Designing a small binder for a MIP18 family-like protein

The target is a MIP18 family-like domain-containing protein from Arcobacteraceae.

Target sequence: MKTFNKDEINQKVIEKLKTIQDLELPINIFDLGIIYKTNVENSDNKVQVNIEMTLIDSRCNSTKSFTDEIISTVQSINEVDICTIKFVFTPKWEITMISPEGLEQLRNANPNKKD

Starting binder sequence: RRRRRRRRRRRRRRRRARRRLRAILRQIRRALARIARAEAEARNSPGDDAEEIAAFAAMRKMLEELLEVVENRLRKVDAQ

Predicted starting complex, target first:
Amino acid sequence: MKTFNKDEINQKVIEKLKTIQDLELPINIFDLGIIYKTNVENSDNKVQVNIEMTLIDSRCNSTKSFTDEIISTVQSINEVDICTIKFVFTPKWEITMISPEGLEQLRNANPNKKD
Amino acid sequence: RRRRRRRRRRRRRRRRARRRLRAILRQIRRALARIARAEAEARNSPGDDAEEIAAFAAMRKMLEELLEVVENRLRKVDAQ
């Protein structure tokens, strides 16, 4: 017997997304603010995580290796059977979407930081 | 040849990185300009908006640090 806890699974999804670094910036993809929505649903004893996310520059396409990394990372959660990604471009990503934790990651990577 | 394919992939990766970093840089500069206008308007206000001005200054400092990180990354990409 297995109890479905949507909030607990969603928290695990967020923690897993924080383990994935952006290719150019020294910040994880969750704190970068490109993950717009995570949805956890259960249908016929299959737990599916649906991710809505964007790209910093809408003119650049995601790479297969990037999406494969996200999918495999989220699917490594024991409770999760399927992970899907939907790319959305509304609203357009803005620099203000970076979280306070993301700003701290960037600050720590700055070679010119003052004490 | 293997070398040729590898060189082509490296070029594509570099172009993508440059485009992404330039897009971020443009957004940072736009945000800084908006903050400068907001700071000027708050200072010209008849009331004392010290808390609001401090919030703008904190945001400006964060954006200036981010600008430096992005510029350094862009220099690295251009140097490859």

All structures and binding effects described here are computed predictions, and none has been measured.

What does R16Y do to the starting design, our first baseline? R16, in the binder's first helix, only grazes target C60 and T63.

Prediction: Binding is essentially unchanged. The tyrosine rests against target C60, while binder R20 loses its salt bridge to target E24. The gain and loss may offset each other, and the baseline stays.

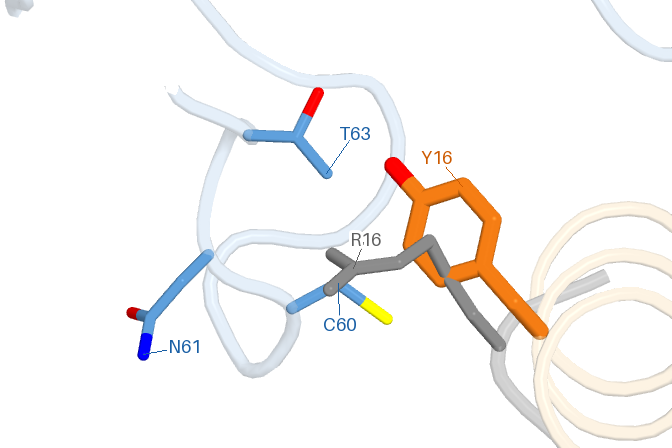
R16Y near target C60, N61 and T63, with the old side chain in gray, the new one in orange and target residues in blue. Throughout, dashed lines are the polar contacts of just the one model drawn; the discussion ignores those that don't recur across predictions.

What happens with E68L? In the binder's second helix, E68 hydrogen-bonds to target loop residues N110 and N112.

Prediction: Affinity is expected to stay about the same, so E68 remains. Leucine cannot make those hydrogen bonds and finds no lasting contact. The bonds may be worth little, as is common where water competes for polar groups.

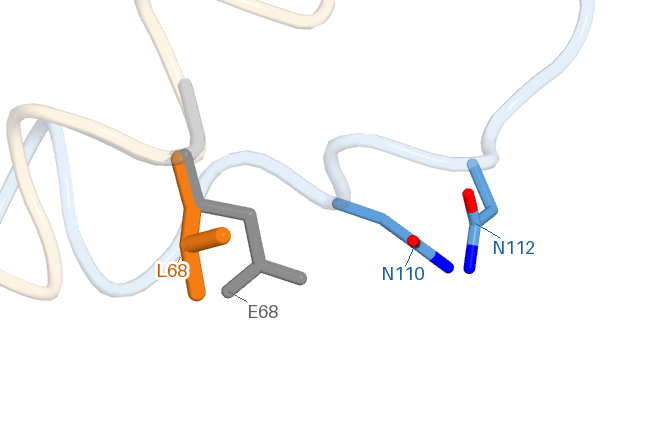
E68L beside target N110 and N112.

How does I24M fare? Binder I24, in the first helix, sits against the hydrophobic target residues L25, I56 and W93.

Prediction: Binding is about level with the baseline, and the change is not kept. Methionine retains these neighbours and also reaches target I95. Its extra reach may be offset by the cost of holding a more flexible chain still.

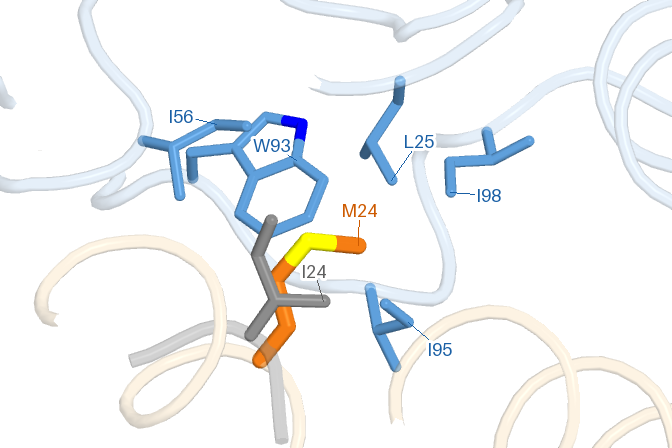
I24M among target L25, I56, W93, I95 and I98.

What is the effect of Q27S? Q27, in the binder's first helix, lies along target W93, E94 and I95 and hydrogen-bonds to the backbone of W93 and I95.

Prediction: The change is expected to enhance affinity, and this design becomes the baseline. Serine keeps the contact and backbone hydrogen bond with target I95 and gives up the rest. A short polar side chain probably makes this bond with less crowding and less loss of freedom.

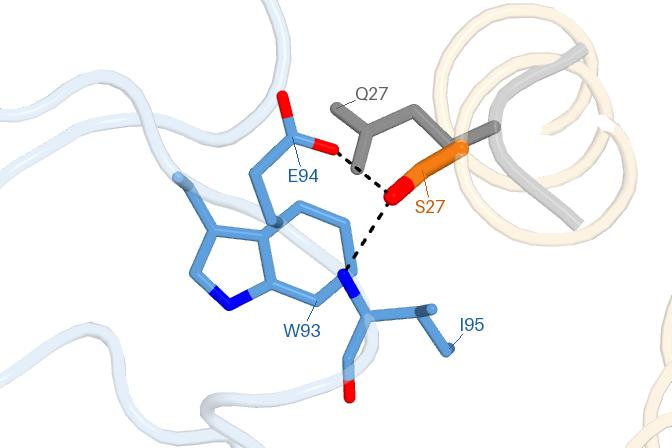
Q27S next to target W93, E94 and I95.

What follows from A17M? Binder A17, in the first helix, touches target loop residue E24.

Prediction: Binding is reduced, so alanine stays. Methionine still meets target E24, but binder L21 loses its contact with that residue. The larger side chain may push the loop away from the helix.

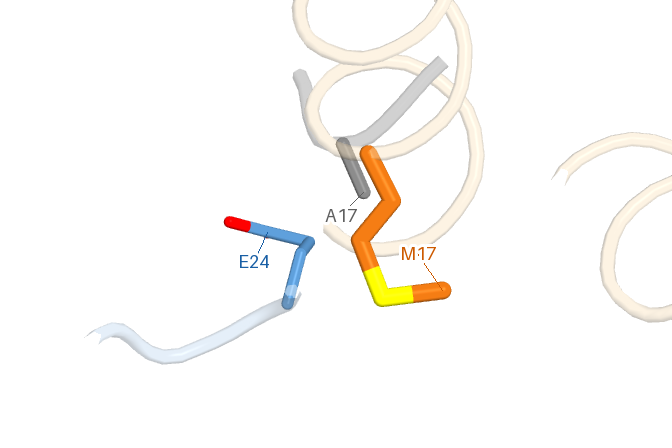
A17M beside target E24.

What does E65K do? E65, in the binder's second helix, forms a salt bridge with R107 on a target helix.

Prediction: This change is expected to reduce affinity and is dropped. Lysine has no stable partner on the target, although a salt bridge appears elsewhere between binder R19 and target D57. Replacing attraction to target R107 with a like charge is the likely cause.

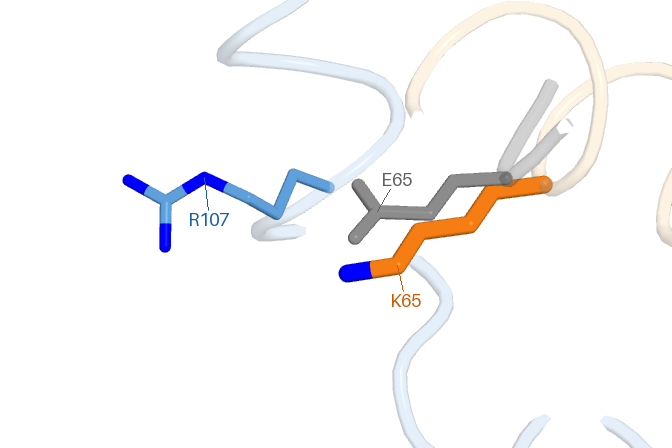
E65K opposite target R107.

How does A23I affect binding? A23, in the binder's first helix, contacts target loop residue D57.

Prediction: Binding is improved, and I23 joins S27 in the baseline. Isoleucine touches target I56 as well as D57. Binder R19 also trades its contact with target C60 for a salt bridge to D57. The larger hydrophobic group probably fills space that alanine leaves open.

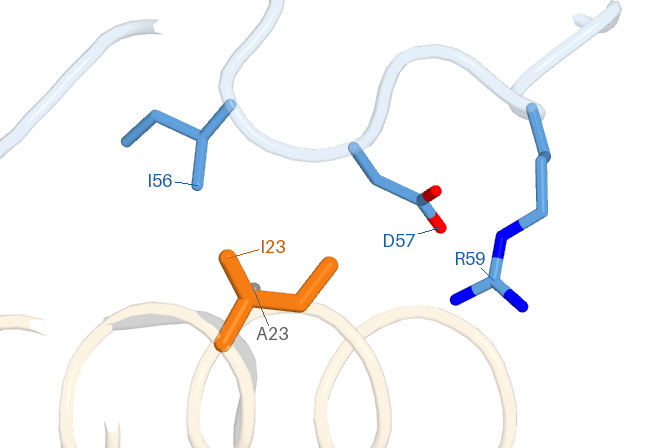
A23I near target I56, D57 and R59.

What happens when S27Q restores the original glutamine? Binder S27 currently hydrogen-bonds to the backbone of target I95.

Prediction: Affinity is expected to fall, and serine is retained. Glutamine bonds to the backbone of target W93 and I95 and lies against E94 and I95. However, binder R34 loses its salt bridge to target E94, and binder R19 no longer rests against target D57. As in the earlier comparison, the longer side chain seems to fit less well despite touching more of the target.

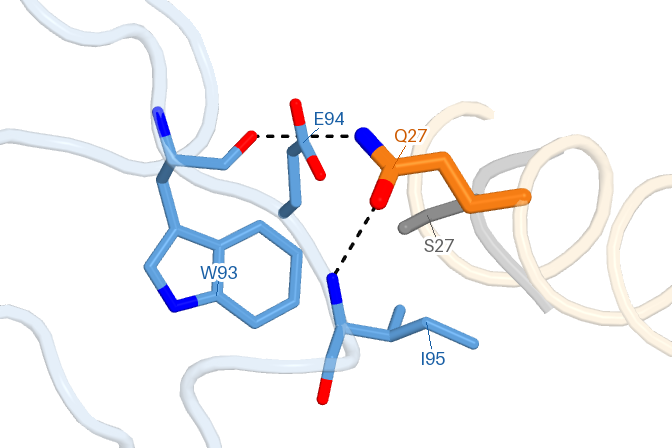
S27Q alongside target W93, E94 and I95.

What is the result of L21F? Binder L21, in the first helix, leans against target E24.

Prediction: Binding is much the same, and the baseline keeps leucine. Phenylalanine contacts target E24 and L25, while binder R19 stops lying against target D57. The site appears to accommodate a ring without rewarding it.

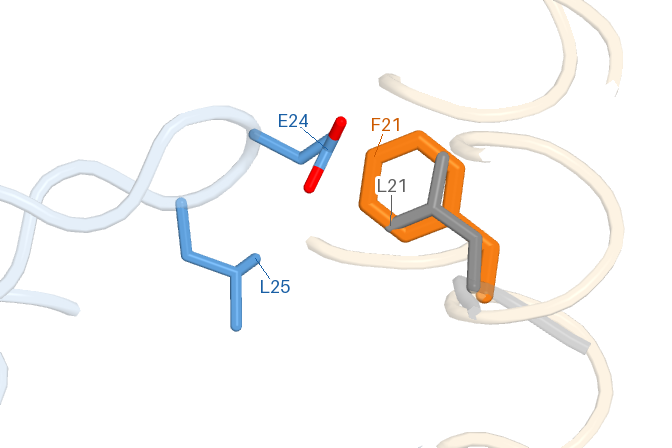
L21F by target E24 and L25.

How does L66W fare? L66, in the binder's second helix, nestles against I95, L103 and L106, a hydrophobic patch on the target's helices.

Prediction: Binding is greatly reduced, so leucine stays. Tryptophan touches the same residues, and the contacts alone do not explain the loss. Its large, rigid ring may be a poor fit for a space that suits leucine.

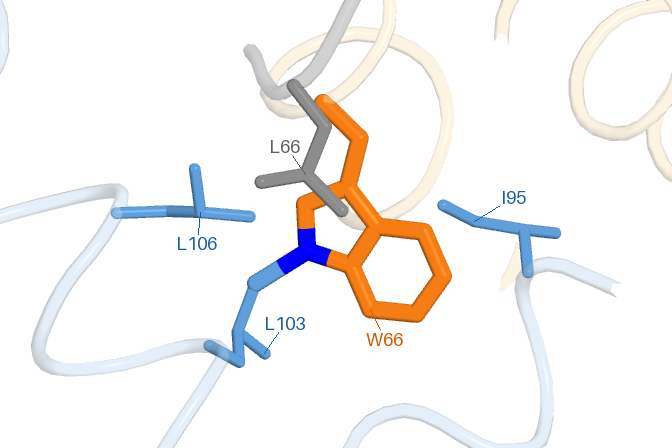
L66W against target I95, L103 and L106.

What do R34W and E68L do together? R34, in the binder's first helix, forms a salt bridge with target E94, and binder E68 touches and hydrogen-bonds to target N112.

Prediction: No clear shift in affinity is expected, and neither change is kept. Neither new side chain maintains contact with the target. Together with the earlier result for E68L alone, this suggests that these polar interactions are dispensable.

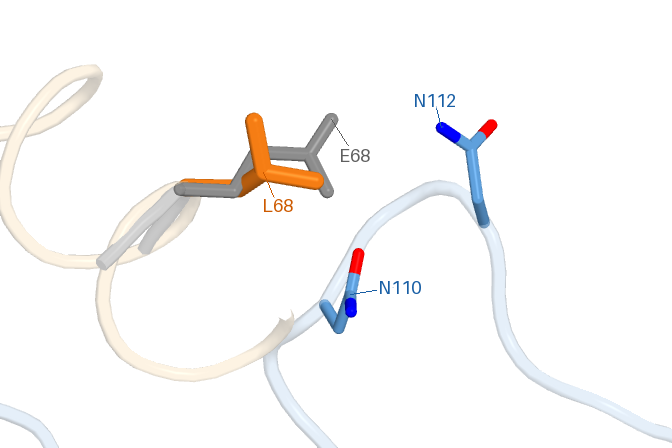
E68L near target N110 and N112.

What comes of combining E65M and V70Y in the binder's second helix? E65 pairs with target R107, while V70 only brushes target L25.

Prediction: The pair is expected to reduce affinity sharply and is discarded. The binder cannot be placed reliably on the target, so its new contacts are unknown. Losing the salt bridge, adding a bulky ring, or both could be responsible, and this design cannot separate them.

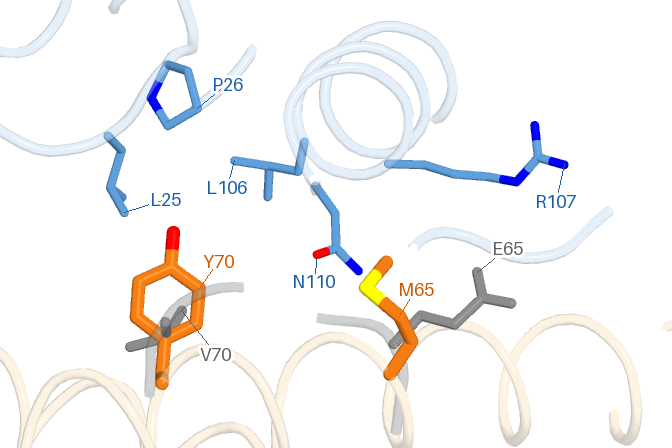
E65M and V70Y with target L25, P26, L106, R107 and N110.

What does R19L do? R19, in the binder's first helix, lies against target D57 and R59, forming a salt bridge with the former while close to the positive charge of the latter.

Prediction: Binding is reduced, and arginine remains. Leucine makes only glancing contact with target D57, and binder L21 loses touch with target E24. Arginine's reach and attraction to D57 appear to outweigh any repulsion from R59.

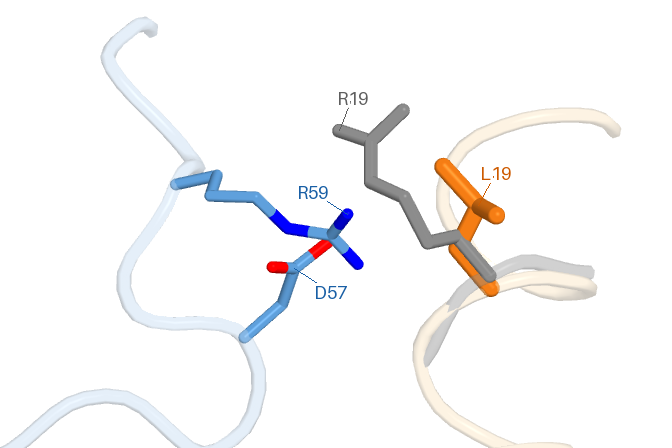
R19L near target D57 and R59.

What is the effect of R16Q with I35V, both in the binder's first helix? R16 now skims target C60 and S62, and I35 has no persistent contact with the target.

Prediction: Together they are expected to enhance affinity, and both enter the baseline. Binder Q16 hydrogen-bonds to target S62, while binder V35 stays out of contact. Target E24 also switches its salt bridge from binder R20 to binder R73. The new hydrogen bond is a plausible contributor, but neither change is tested alone, so neither can take the credit.

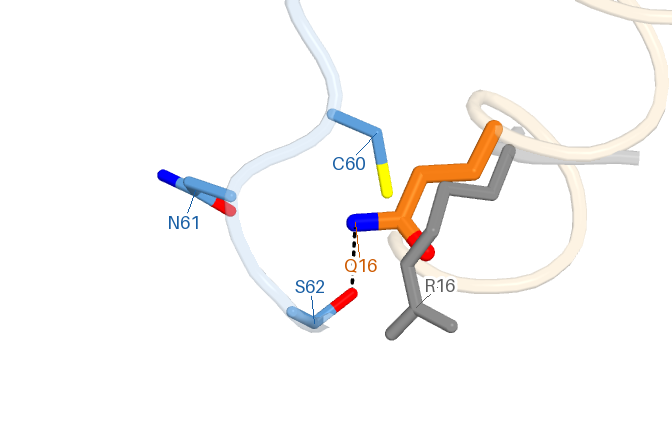
R16Q beside target C60, N61 and S62.

How does R20F affect binding? R20, in the binder's first helix, forms a salt bridge with target D22 and rests against target I56.

Prediction: Affinity is expected to drop, and the baseline stands. Phenylalanine contacts target E24, L25 and I56 but cannot pair with D22. Binder R73 also loses its salt bridge to target E24, and binder E68 no longer lies against target N112. This acidic loop seems to suit a positive charge better than a ring.

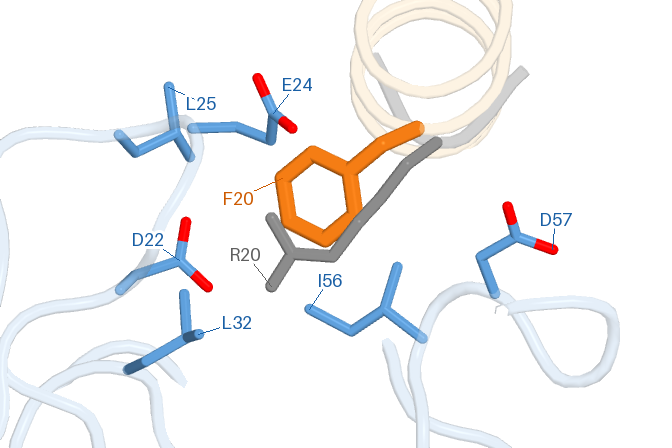
R20F among target D22, E24, L25, L32, I56 and D57.

What happens with I23T and I24V together? In the binder's first helix, I23 touches target I56 and D57, and I24 touches target I56 and W93.

Prediction: Binding is reduced, so both isoleucines stay. The smaller residues keep the same neighbours, and binder T23 adds a hydrogen bond to target D57. Binder Q16 loses its bond to target S62, binder R19 gives up its D57 salt bridge and touches C60, and binder R20 leaves I56 and pairs with E24. Binder R26 also comes near the like charge of target R59. Less hydrophobic bulk may let the helix shift, though the blame cannot be assigned to either change.

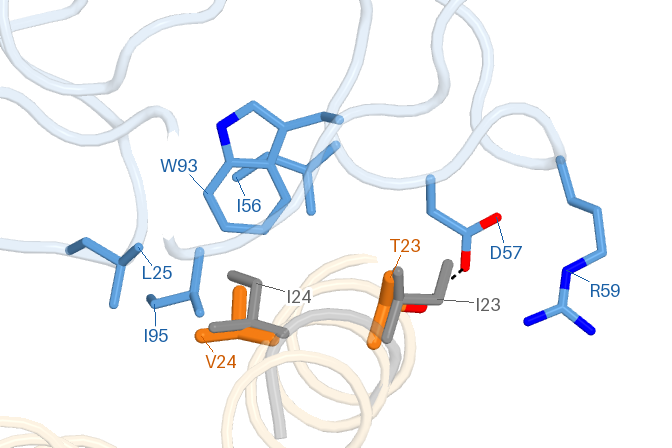
I23T and I24V near target L25, I56, D57, R59, W93 and I95.

The best design overall carries R16Q, A23I, Q27S and I35V. Its interface is modelled with confidence, and it is predicted to bind far better than the starting design.

Final binder sequence: RRRRRRRRRRRRRRRQARRRLRIILRSIRRALARVARAEAEARNSPGDDAEEIAAFAAMRKMLEELLEVVENRLRKVDAQ

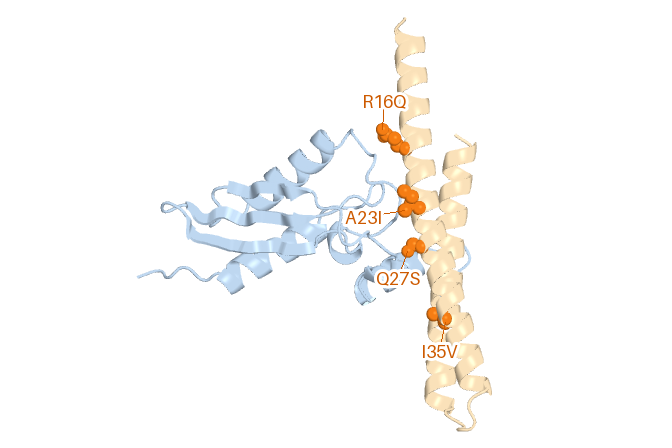
The whole final complex, with the target in pale blue, the binder in pale orange and side chains that differ from the start as orange spheres.

For this target, the predictions favor medium-sized hydrophobic side chains at the core of the interface. Binder I23 and I24 cover the region around target I56 and W93, with methionine tolerated at 24, and binder L66 meets target I95, L103 and L106. Small residues are favored at two binder positions: alanine at 17 beside target E24, and serine at 27, bonded to the backbone of target I95.

Around this core, the predictions favor complementary charges, with binder R19 facing target D57, binder R20 facing target D22, and binder E65 facing target R107. Glutamine at binder position 16 reaches target S62, though its predicted benefit is seen only together with V35. Binder positions 21, 34 and 68 appear more forgiving.

The predictions argue against tryptophan at binder position 66, methionine at 17, glutamine at 27, lysine at 65, and hydrophobic replacements for the arginines at 19 and 20. They also disfavor shrinking 23 and 24 together, or combining methionine at 65 with tyrosine at 70. Throughout, suitable size and charge appear to matter more than simply touching more of the target.